A tyrosine on one of the target's helices lies at the heart of this binding site, with leucines, serines and charged residues around it. The target is a DUF2294 domain-containing protein from Paenibacillus, and the binder is a 90-residue minibinder. Every structure and binding outcome here is computed; none comes from measurement.

Target sequence: MLNTELEYRERIRKLAVCIVKHYRGKGPDNVKVSLNSPLRVTVEIQGTLSNLSEILVHEGAVEKVSDYWNVLRPYLEKEFMREAEKTLGSPFTYTWEVCPSVHGDGHIIITLELQHIPRLD

Starting binder: SIVKELDPENVSVETLVKKLNEYSEEDKDKSFKEGEILAKKYNKDADYEIKEAKDILKNGKPSGGNDLFGQFELADVAVFFEVVLERARQ

Structure prediction before any mutation:
Amino acid sequence: MLNTELEYRERIRKLAVCIVKHYRGKGPDNVKVSLNSPLRVTVEIQGTLSNLSEILVHEGAVEKVSDYWNVLRPYLEKEFMREAEKTLGSPFTYTWEVCPSVHGDGHIIITLELQHIPRLD
Amino acid sequence: SIVKELDPENVSVETLVKKLNEYSEEDKDKSFKEGEILAKKYNKDADYEIKEAKDILKNGKPSGGNDLFGQFELADVAVFFEVVLERARQ
Repeated sequence: MLNTELEYRERIRKLAVCIVKHYRGKGPDNVKVSLNSPLRVTVEIQGTLSNLSEILVHEGAVEKVSDYWNVLRPYLEKEFMREAEKTLGSPFTYTWEVCPSVHGDGHIIITLELQHIPRLD
Repeated sequence: SIVKELDPENVSVETLVKKLNEYSEEDKDKSFKEGEILAKKYNKDADYEIKEAKDILKNGKPSGGNDLFGQFELADVAVFFEVVLERARQ
């Protein structure tokens, strides 16, 4: 495994942790960054709901939390993609999937399709 | 609904503060107390979110200036207030 590959995986993982921590007040429960090919990166984030949102889910207000999350998603998506492009040094197309879990923890799957190999310097 | 007015690109912290301050001081205190009770019930640490919300409502702006994260913290609390207060009326 190339040292450059490990480096940009770690930078993307830290970015995901940072964004969730800033919104949620604590880091996510898990972040997994996978390389499906030299030009495809998958970021899976578990535990994305704030403590207040998790309380509301436990109290049965799942629909309100889902509505609120749908309002927030475009902002978090935009911020993550802006910082991810700076981190990777490559333009990309992407998909962003939010899986509001009935288990109450929130789950995001991001797939990036890079135009060229990442440039860290 | 407060949720409909939470678009970060089209809603200001001043608008959220104004809407939340339309609740009486008694209702706001009750909501913050209920937040603390529910946090303990589910073993969640919501002290940061509650403290930031109180500071923003008192000062009329987020503690971080024009930081967009202050908007999200206040919006999170606003949704929580709406749910708690709607339940208290039923």

Each variant is built on and compared with the reference, the best design so far, which at first is the starting binder.

## Variant 1: L38Y and D76H

Binder Leu38, in helix 2, rests against target Ile55 and Glu59. Binder Asp76, in helix 4, hydrogen-bonds to target Ser50 and Ser53. What happens when both become rings?

Result: A predicted loss. The binder has no reliable modelled placement, so its new contacts are unknown. Crowding is plausible, but either substitution could be responsible.

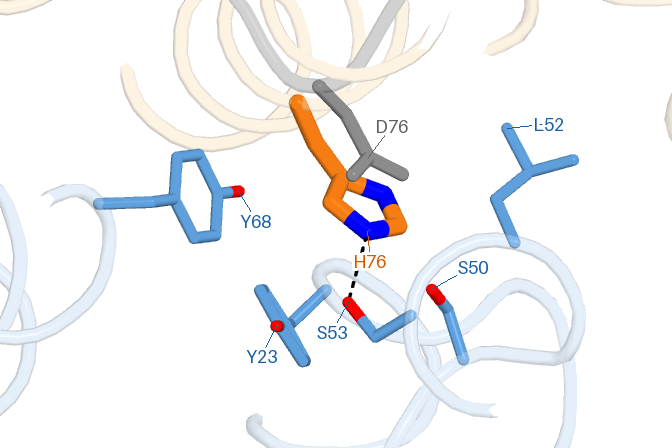
D76H near target Ser50, Ser53 and Tyr68, with the old side chain gray, the new one orange and target residues blue. These views use one predicted model apiece and draw its polar contacts as dashes; the text goes by what most predictions agree on, which may be fewer bonds.

## Variant 2: A75V

Binder Ala75, in helix 4, touches target Tyr68. How does a branched valine compare?

Result: Predicted binding is about the same. Val75 also reaches target Val71, while a backbone hydrogen bond between binder Phe72 and target Tyr68 disappears. The two changes may offset each other.

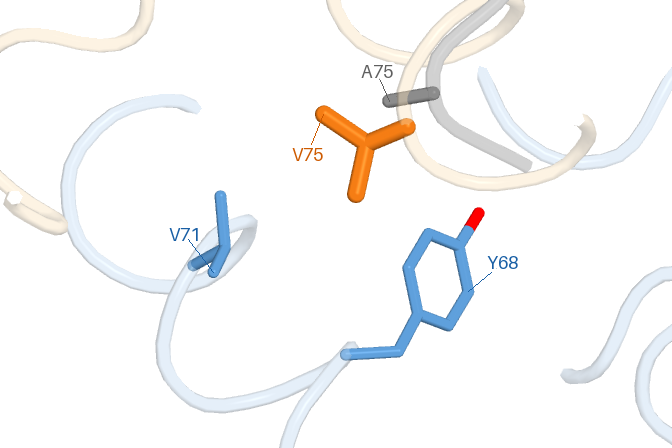
A75V beside target Tyr68 and Val71.

## Variant 3: D45K and A75V

Binder Asp45, in a loop, hydrogen-bonds through its backbone to target Asn51. What follows from reversing its charge while again replacing Ala75, next to target Tyr68?

Result: Neither a predicted gain nor a loss. Lys45 keeps the bond, as a backbone interaction allows, and Val75 still meets Tyr68.

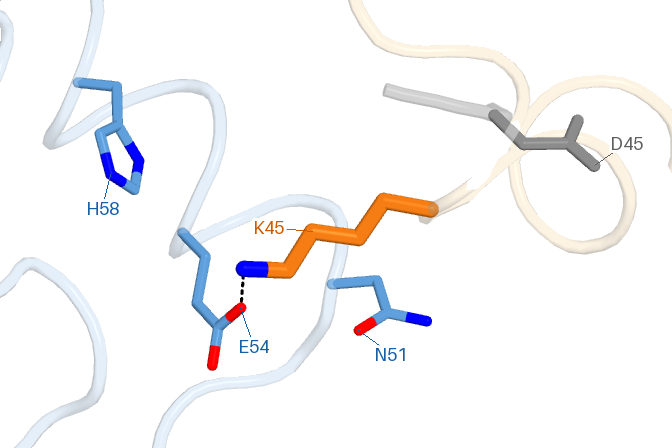
D45K near target Asn51, Glu54 and His58, with the old binder laid onto the new pose.

## Variant 4: S1D and D45N

Ser1, at the binder's tip, only grazes target Lys64, and binder Asp45 bonds to target Asn51. Does adding a negative charge at the first and removing one at the second matter?

Result: The prediction hardly moves. Asp1 forms a salt bridge with Lys64, and Asn45 retains the backbone bond. A charge pair at a flexible chain end probably contributes little.

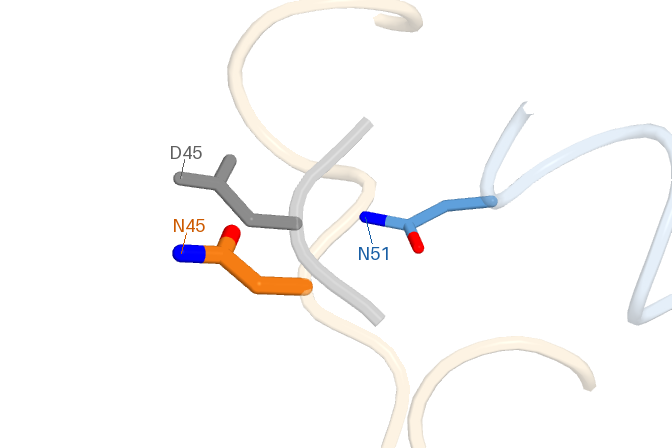
D45N beside target Asn51.

## Variant 5: V3A

Val3, in the binder's opening loop, leans on target Asp67. What does trimming it do?

Result: Predicted binding holds steady. Ala3 merely brushes the target, suggesting that the valine's contact is dispensable.

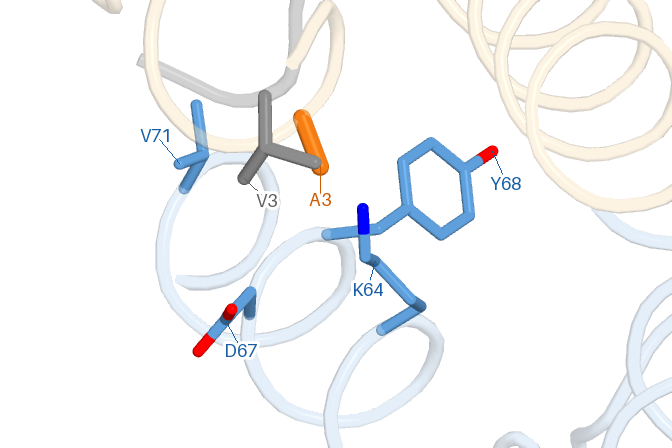
V3A near target Lys64, Asp67 and Val71.

## Variant 6: K44I

Binder loop residue Lys44 lies against target Asn51, Glu54 and Ile55, forming a salt bridge with Glu54. How does an uncharged isoleucine fare?

Result: A predicted gain, and K44I enters the reference. Ile44 touches the same three residues without the salt bridge. New hydrogen bonds join binder Tyr42 to the backbone of target His58, and binder Glu49 to target Asn51. A stiffer, nonpolar side chain may cover this patch better and settle its neighbours.

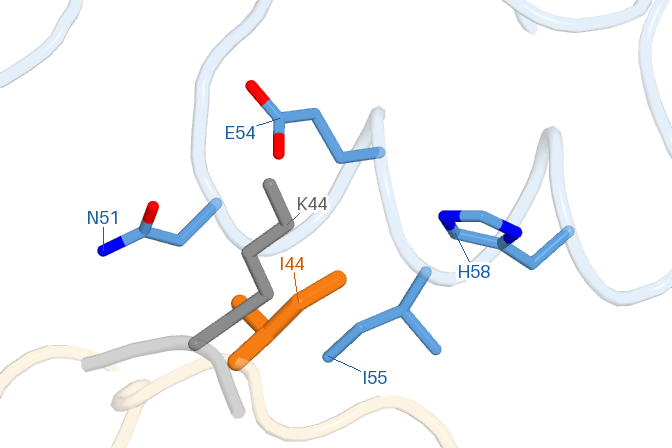
K44I among target Asn51, Glu54, Ile55 and His58.

## Variant 7: F69T and D76N

In binder helix 4, Phe69 contacts target His22, while Asp76 now hydrogen-bonds to target Ser50, Ser53 and Tyr68. What comes of removing the ring and the charge?

Result: Little changes in predicted binding. Thr69 scarcely reaches His22, and Asn76 keeps the bonds to Ser50 and Tyr68. A neutral hydrogen-bonding group appears adequate at position 76.

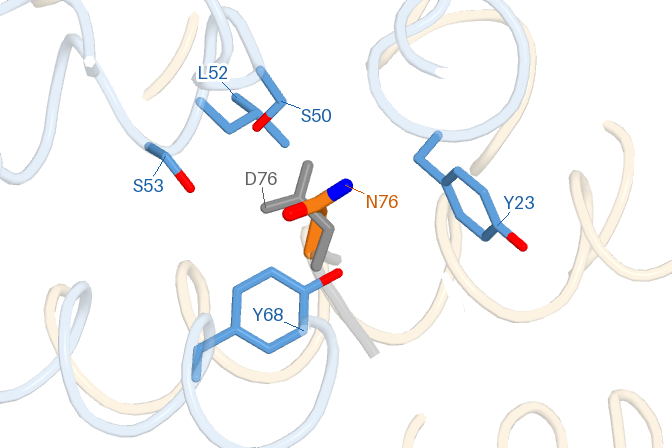
D76N near target Ser50, Ser53 and Tyr68.

## Variant 8: E9W

Glu9, in the binder's opening loop, sits against target Tyr75. Does a large aromatic side chain make a difference?

Result: The variant is level with the reference in prediction. Trp9 touches the same tyrosine, and its extra surface finds no further partner.

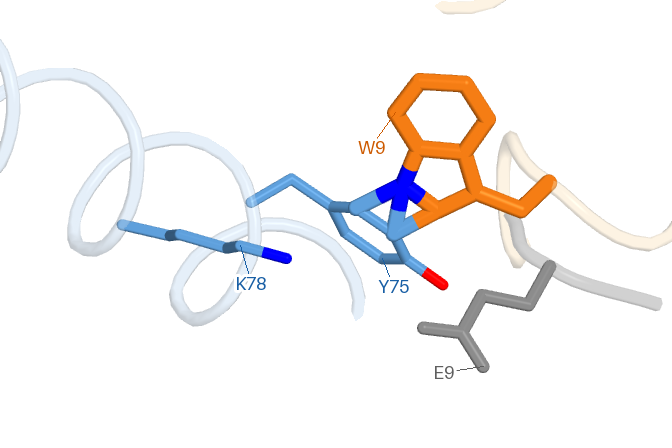
E9W near target Tyr75 and Lys78.

## Variant 9: V79L

Binder Val79, in helix 4, contacts target Tyr68. What does leucine's longer reach do?

Result: No appreciable predicted change. Leu79 adds target Leu56, Lys64 and Val65, but binder Val3 and Val83 each give up a contact. Packing seems to be redistributed more than improved.

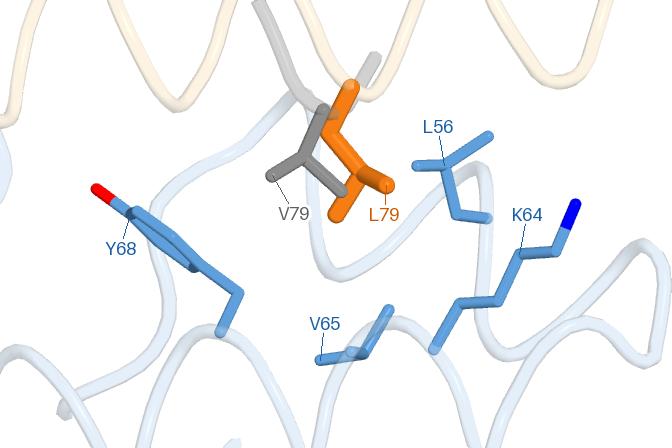
V79L among target Leu56, Lys64, Val65 and Tyr68.

## Variant 10: L68Y and F72V

In binder helix 4, Leu68 touches target Tyr75, and Phe72 nestles among target Tyr23, Leu72 and Leu76. What if the first grows and the second shrinks?

Result: The pair brings a predicted loss. The new tyrosine makes no consistent target contact, and Val72 falls short of target Leu76. An underfilled hydrophobic pocket is a likely cause, though the two substitutions cannot be separated.

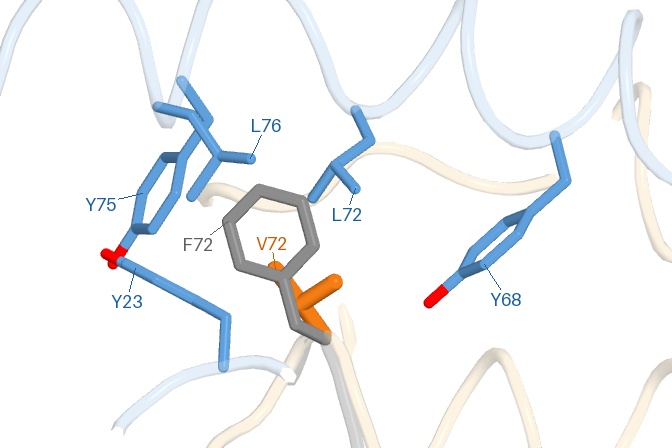
F72V among target Tyr23, Leu72 and Leu76.

## Variant 11: D55E

Binder Asp55, in helix 3, has no lasting contact with the target. Does lengthening it by one carbon register?

Result: Predicted binding stays much as it is. Glu55 keeps the charge and likewise remains off the interface.

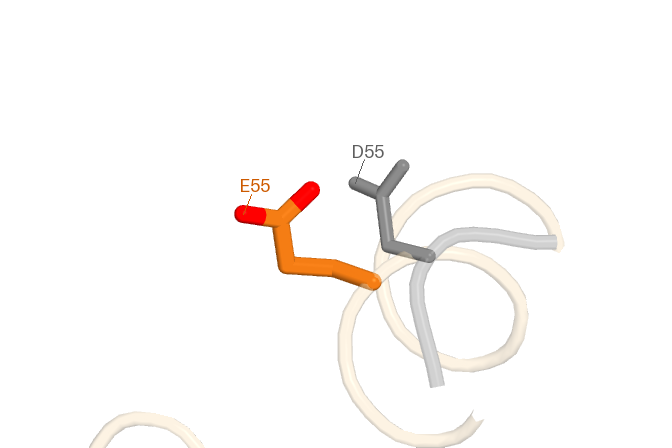
D55E, with no target residue close enough to draw.

## Variant 12: F80V and V83Y

In binder helix 4, Phe80 covers target Leu52, Ile55 and Leu56, while Val83 meets target Leu56 and Lys64. What happens when the aromatic bulk moves one turn along?

Result: A predicted draw. Val80 retains only Leu56. Tyr83 contacts target Leu56, Glu59 and Ala61 and hydrogen-bonds to Glu59, while binder Arg87 loses its hydrogen bond and packing there. These changes may cancel.

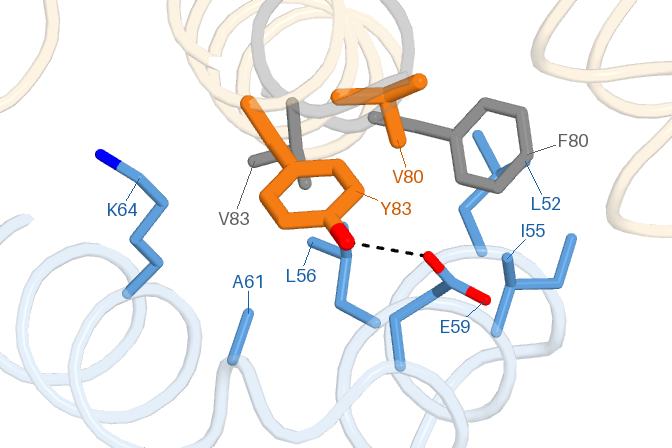
V83Y and F80V near target Leu52, Leu56, Glu59 and Ala61.

## Variant 13: L38V and A39L

In binder helix 2, Leu38 spans target Ile55 and Glu59, and Ala39 just skims Ile55. How does shifting bulk between these neighbours turn out?

Result: The outcome is a predicted loss. Val38 lets go of Ile55, Leu39 makes only glancing contacts, and binder Ile44 parts from target Asn51 and Glu54. The bond from binder Tyr42 to target His58 also goes. Together, the substitutions probably disturb the adjoining loop.

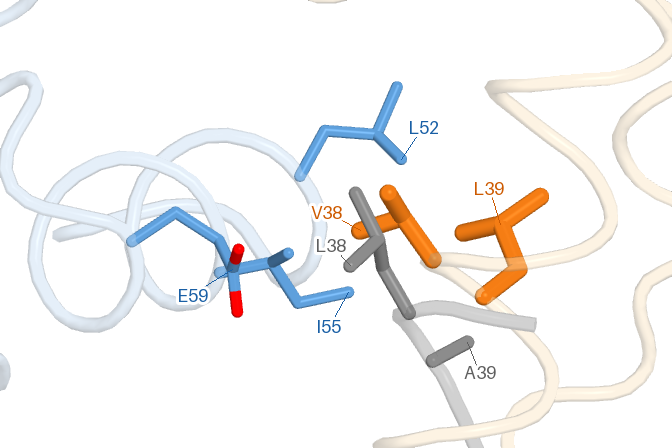
L38V and A39L near target Leu52, Ile55 and Glu59.

## Variant 14: A75Y

Binder Ala75 offers target Tyr68 just a methyl group. What does a whole aromatic ring do there?

Result: The prediction is essentially unchanged. The new tyrosine touches target Tyr68 and Val71. With alanine, valine and tyrosine faring alike, this position appears to have spare room that need not be filled.

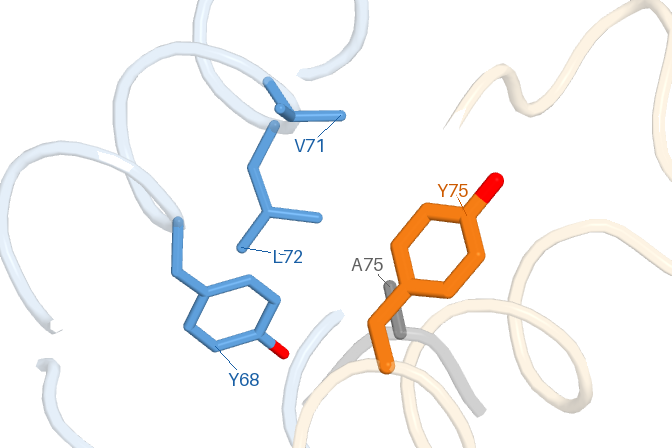
A75Y near target Tyr68, Val71 and Leu72.

## Variant 15: F80L

Binder Phe80 lies across target Leu52, Ile55 and Leu56. How does leucine compare?

Result: A large predicted gain, so F80L joins K44I in the reference. Leu80 touches only Leu56, but farther away binder Asn66 and Leu68 now engage target His22. Removing the ring may let helix 4 seat better. Valine here brings no gain in variant 12, perhaps because it is too short, suits helices less well or is offset by V83Y.

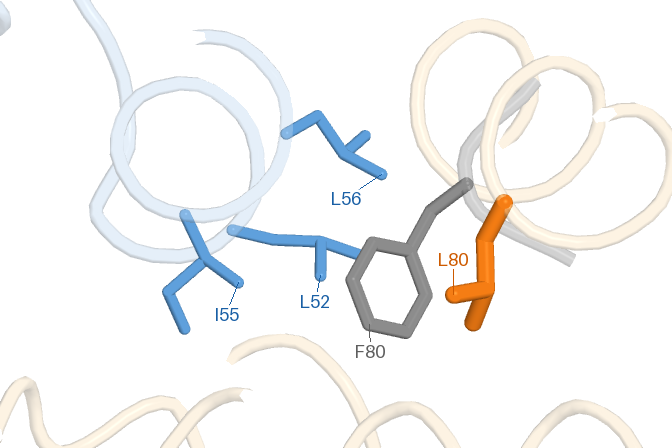
F80L beside target Leu52, Ile55 and Leu56.

## Variant 16: A46L

Binder loop residue Ala46 lightly touches target Asn51, Leu52 and Ile55. What is the effect of a larger hydrophobic side chain?

Result: The predicted loss is large, and the complex can no longer be modelled with confidence. Alanine probably occupies a space too tight for leucine, so faint contact need not mean free room.

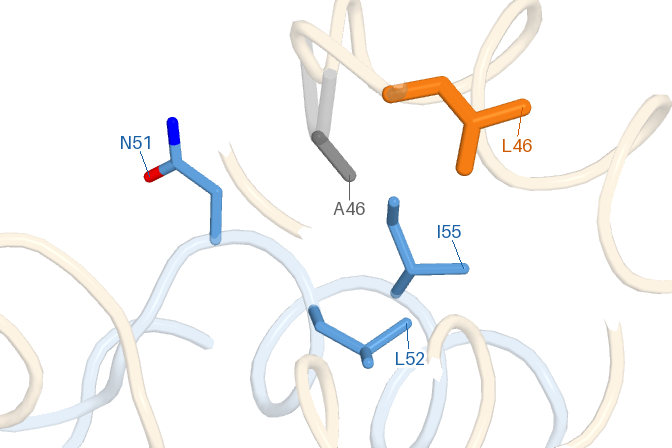
A46L near target Asn51, Leu52 and Ile55, with the variant laid onto the earlier design's pose.

## Variant 17: D76L

Binder Asp76 hydrogen-bonds to target Ser50, Ser53 and Tyr68 and rests on target Leu52. What happens with a nonpolar side chain of similar shape?

Result: This gives a predicted loss. Leu76 reaches target Leu56 and Val65 but forms none of those bonds. Since asparagine is tolerated, the likely cost lies in depriving the target's hydroxyl groups of a partner, more than in losing the charge.

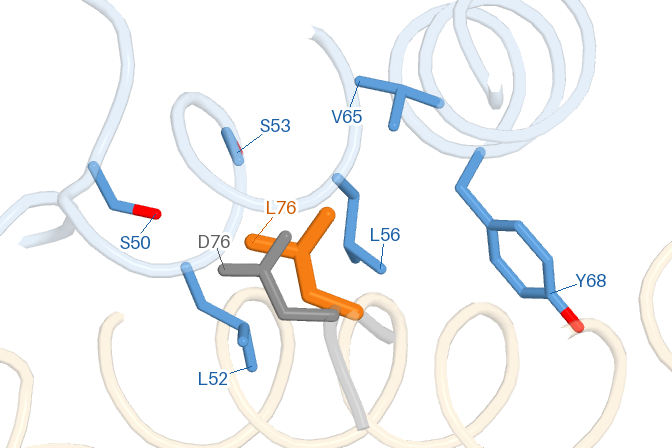
D76L among target Ser50, Ser53, Leu56, Val65 and Tyr68.

## Variant 18: E73L and V83L

In binder helix 4, Glu73 has no stable target contact, and Val83 now only skirts target Glu59, Ala61 and Lys64. What do two leucines do?

Result: Together they yield a predicted gain, and both are kept. Leu73 grazes target Leu52, Leu83 settles against Glu59, and binder Asp76 picks up target Leu56. Added nonpolar coverage or a steadier helix may help, but neither substitution can be credited alone.

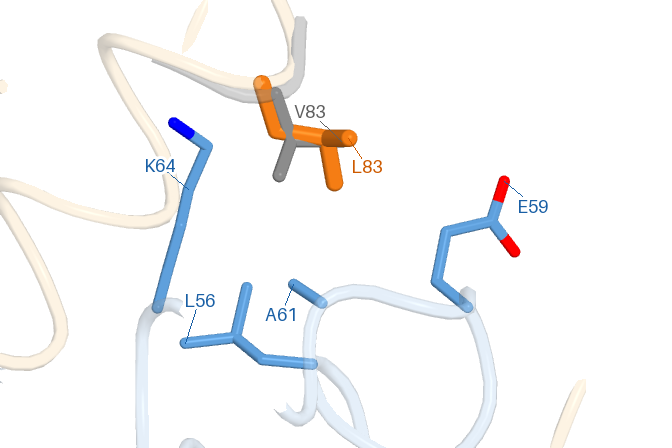
V83L near target Leu56, Glu59, Ala61 and Lys64.

## What this target wants

The best design is variant 18, carrying K44I, E73L, F80L and V83L. It shows a large predicted gain over the start, and its interface is modelled with confidence.

Final binder: SIVKELDPENVSVETLVKKLNEYSEEDKDKSFKEGEILAKKYNIDADYEIKEAKDILKNGKPSGGNDLFGQFLLADVAVLFELVLERARQ

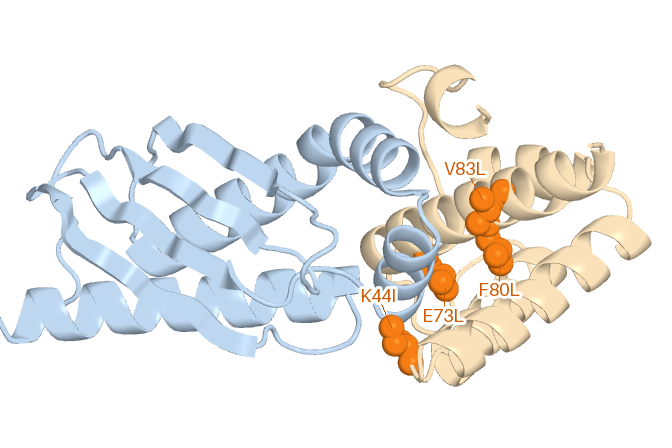
The final complex, with the target pale blue, the binder pale orange and side chains that differ from the start as orange spheres.

The predictions favor an interface carried by binder helix 4. Phe72 sits among target Tyr23, Tyr68, Trp69, Leu72 and Leu76, and is best kept together with binder Leu68. Position 76 calls for a hydrogen-bonding side chain, aspartate or apparently asparagine, facing the target's serines and central Tyr68. At position 80, leucine is favored over phenylalanine against target Leu56, and leucines at 73 and 83 are favored as a pair.

Binder helix 2 and the following loop supply a second patch. Here the predictions favor isoleucine over lysine at 44, against target Asn51, Glu54 and Ile55, with a small residue at 46 and with Leu38 and Ala39 left in place.

The changes to avoid are added bulk at binder position 46, a nonpolar residue at 76, and the pairs L38Y with D76H, L68Y with F72V, and L38V with A39L. The substitutions tried at 1, 3, 9, 45, 55, 75 and 79 make little predicted difference, even when they add contacts. Suitable size and polarity at the sensitive positions appear to matter more than touching more of the target.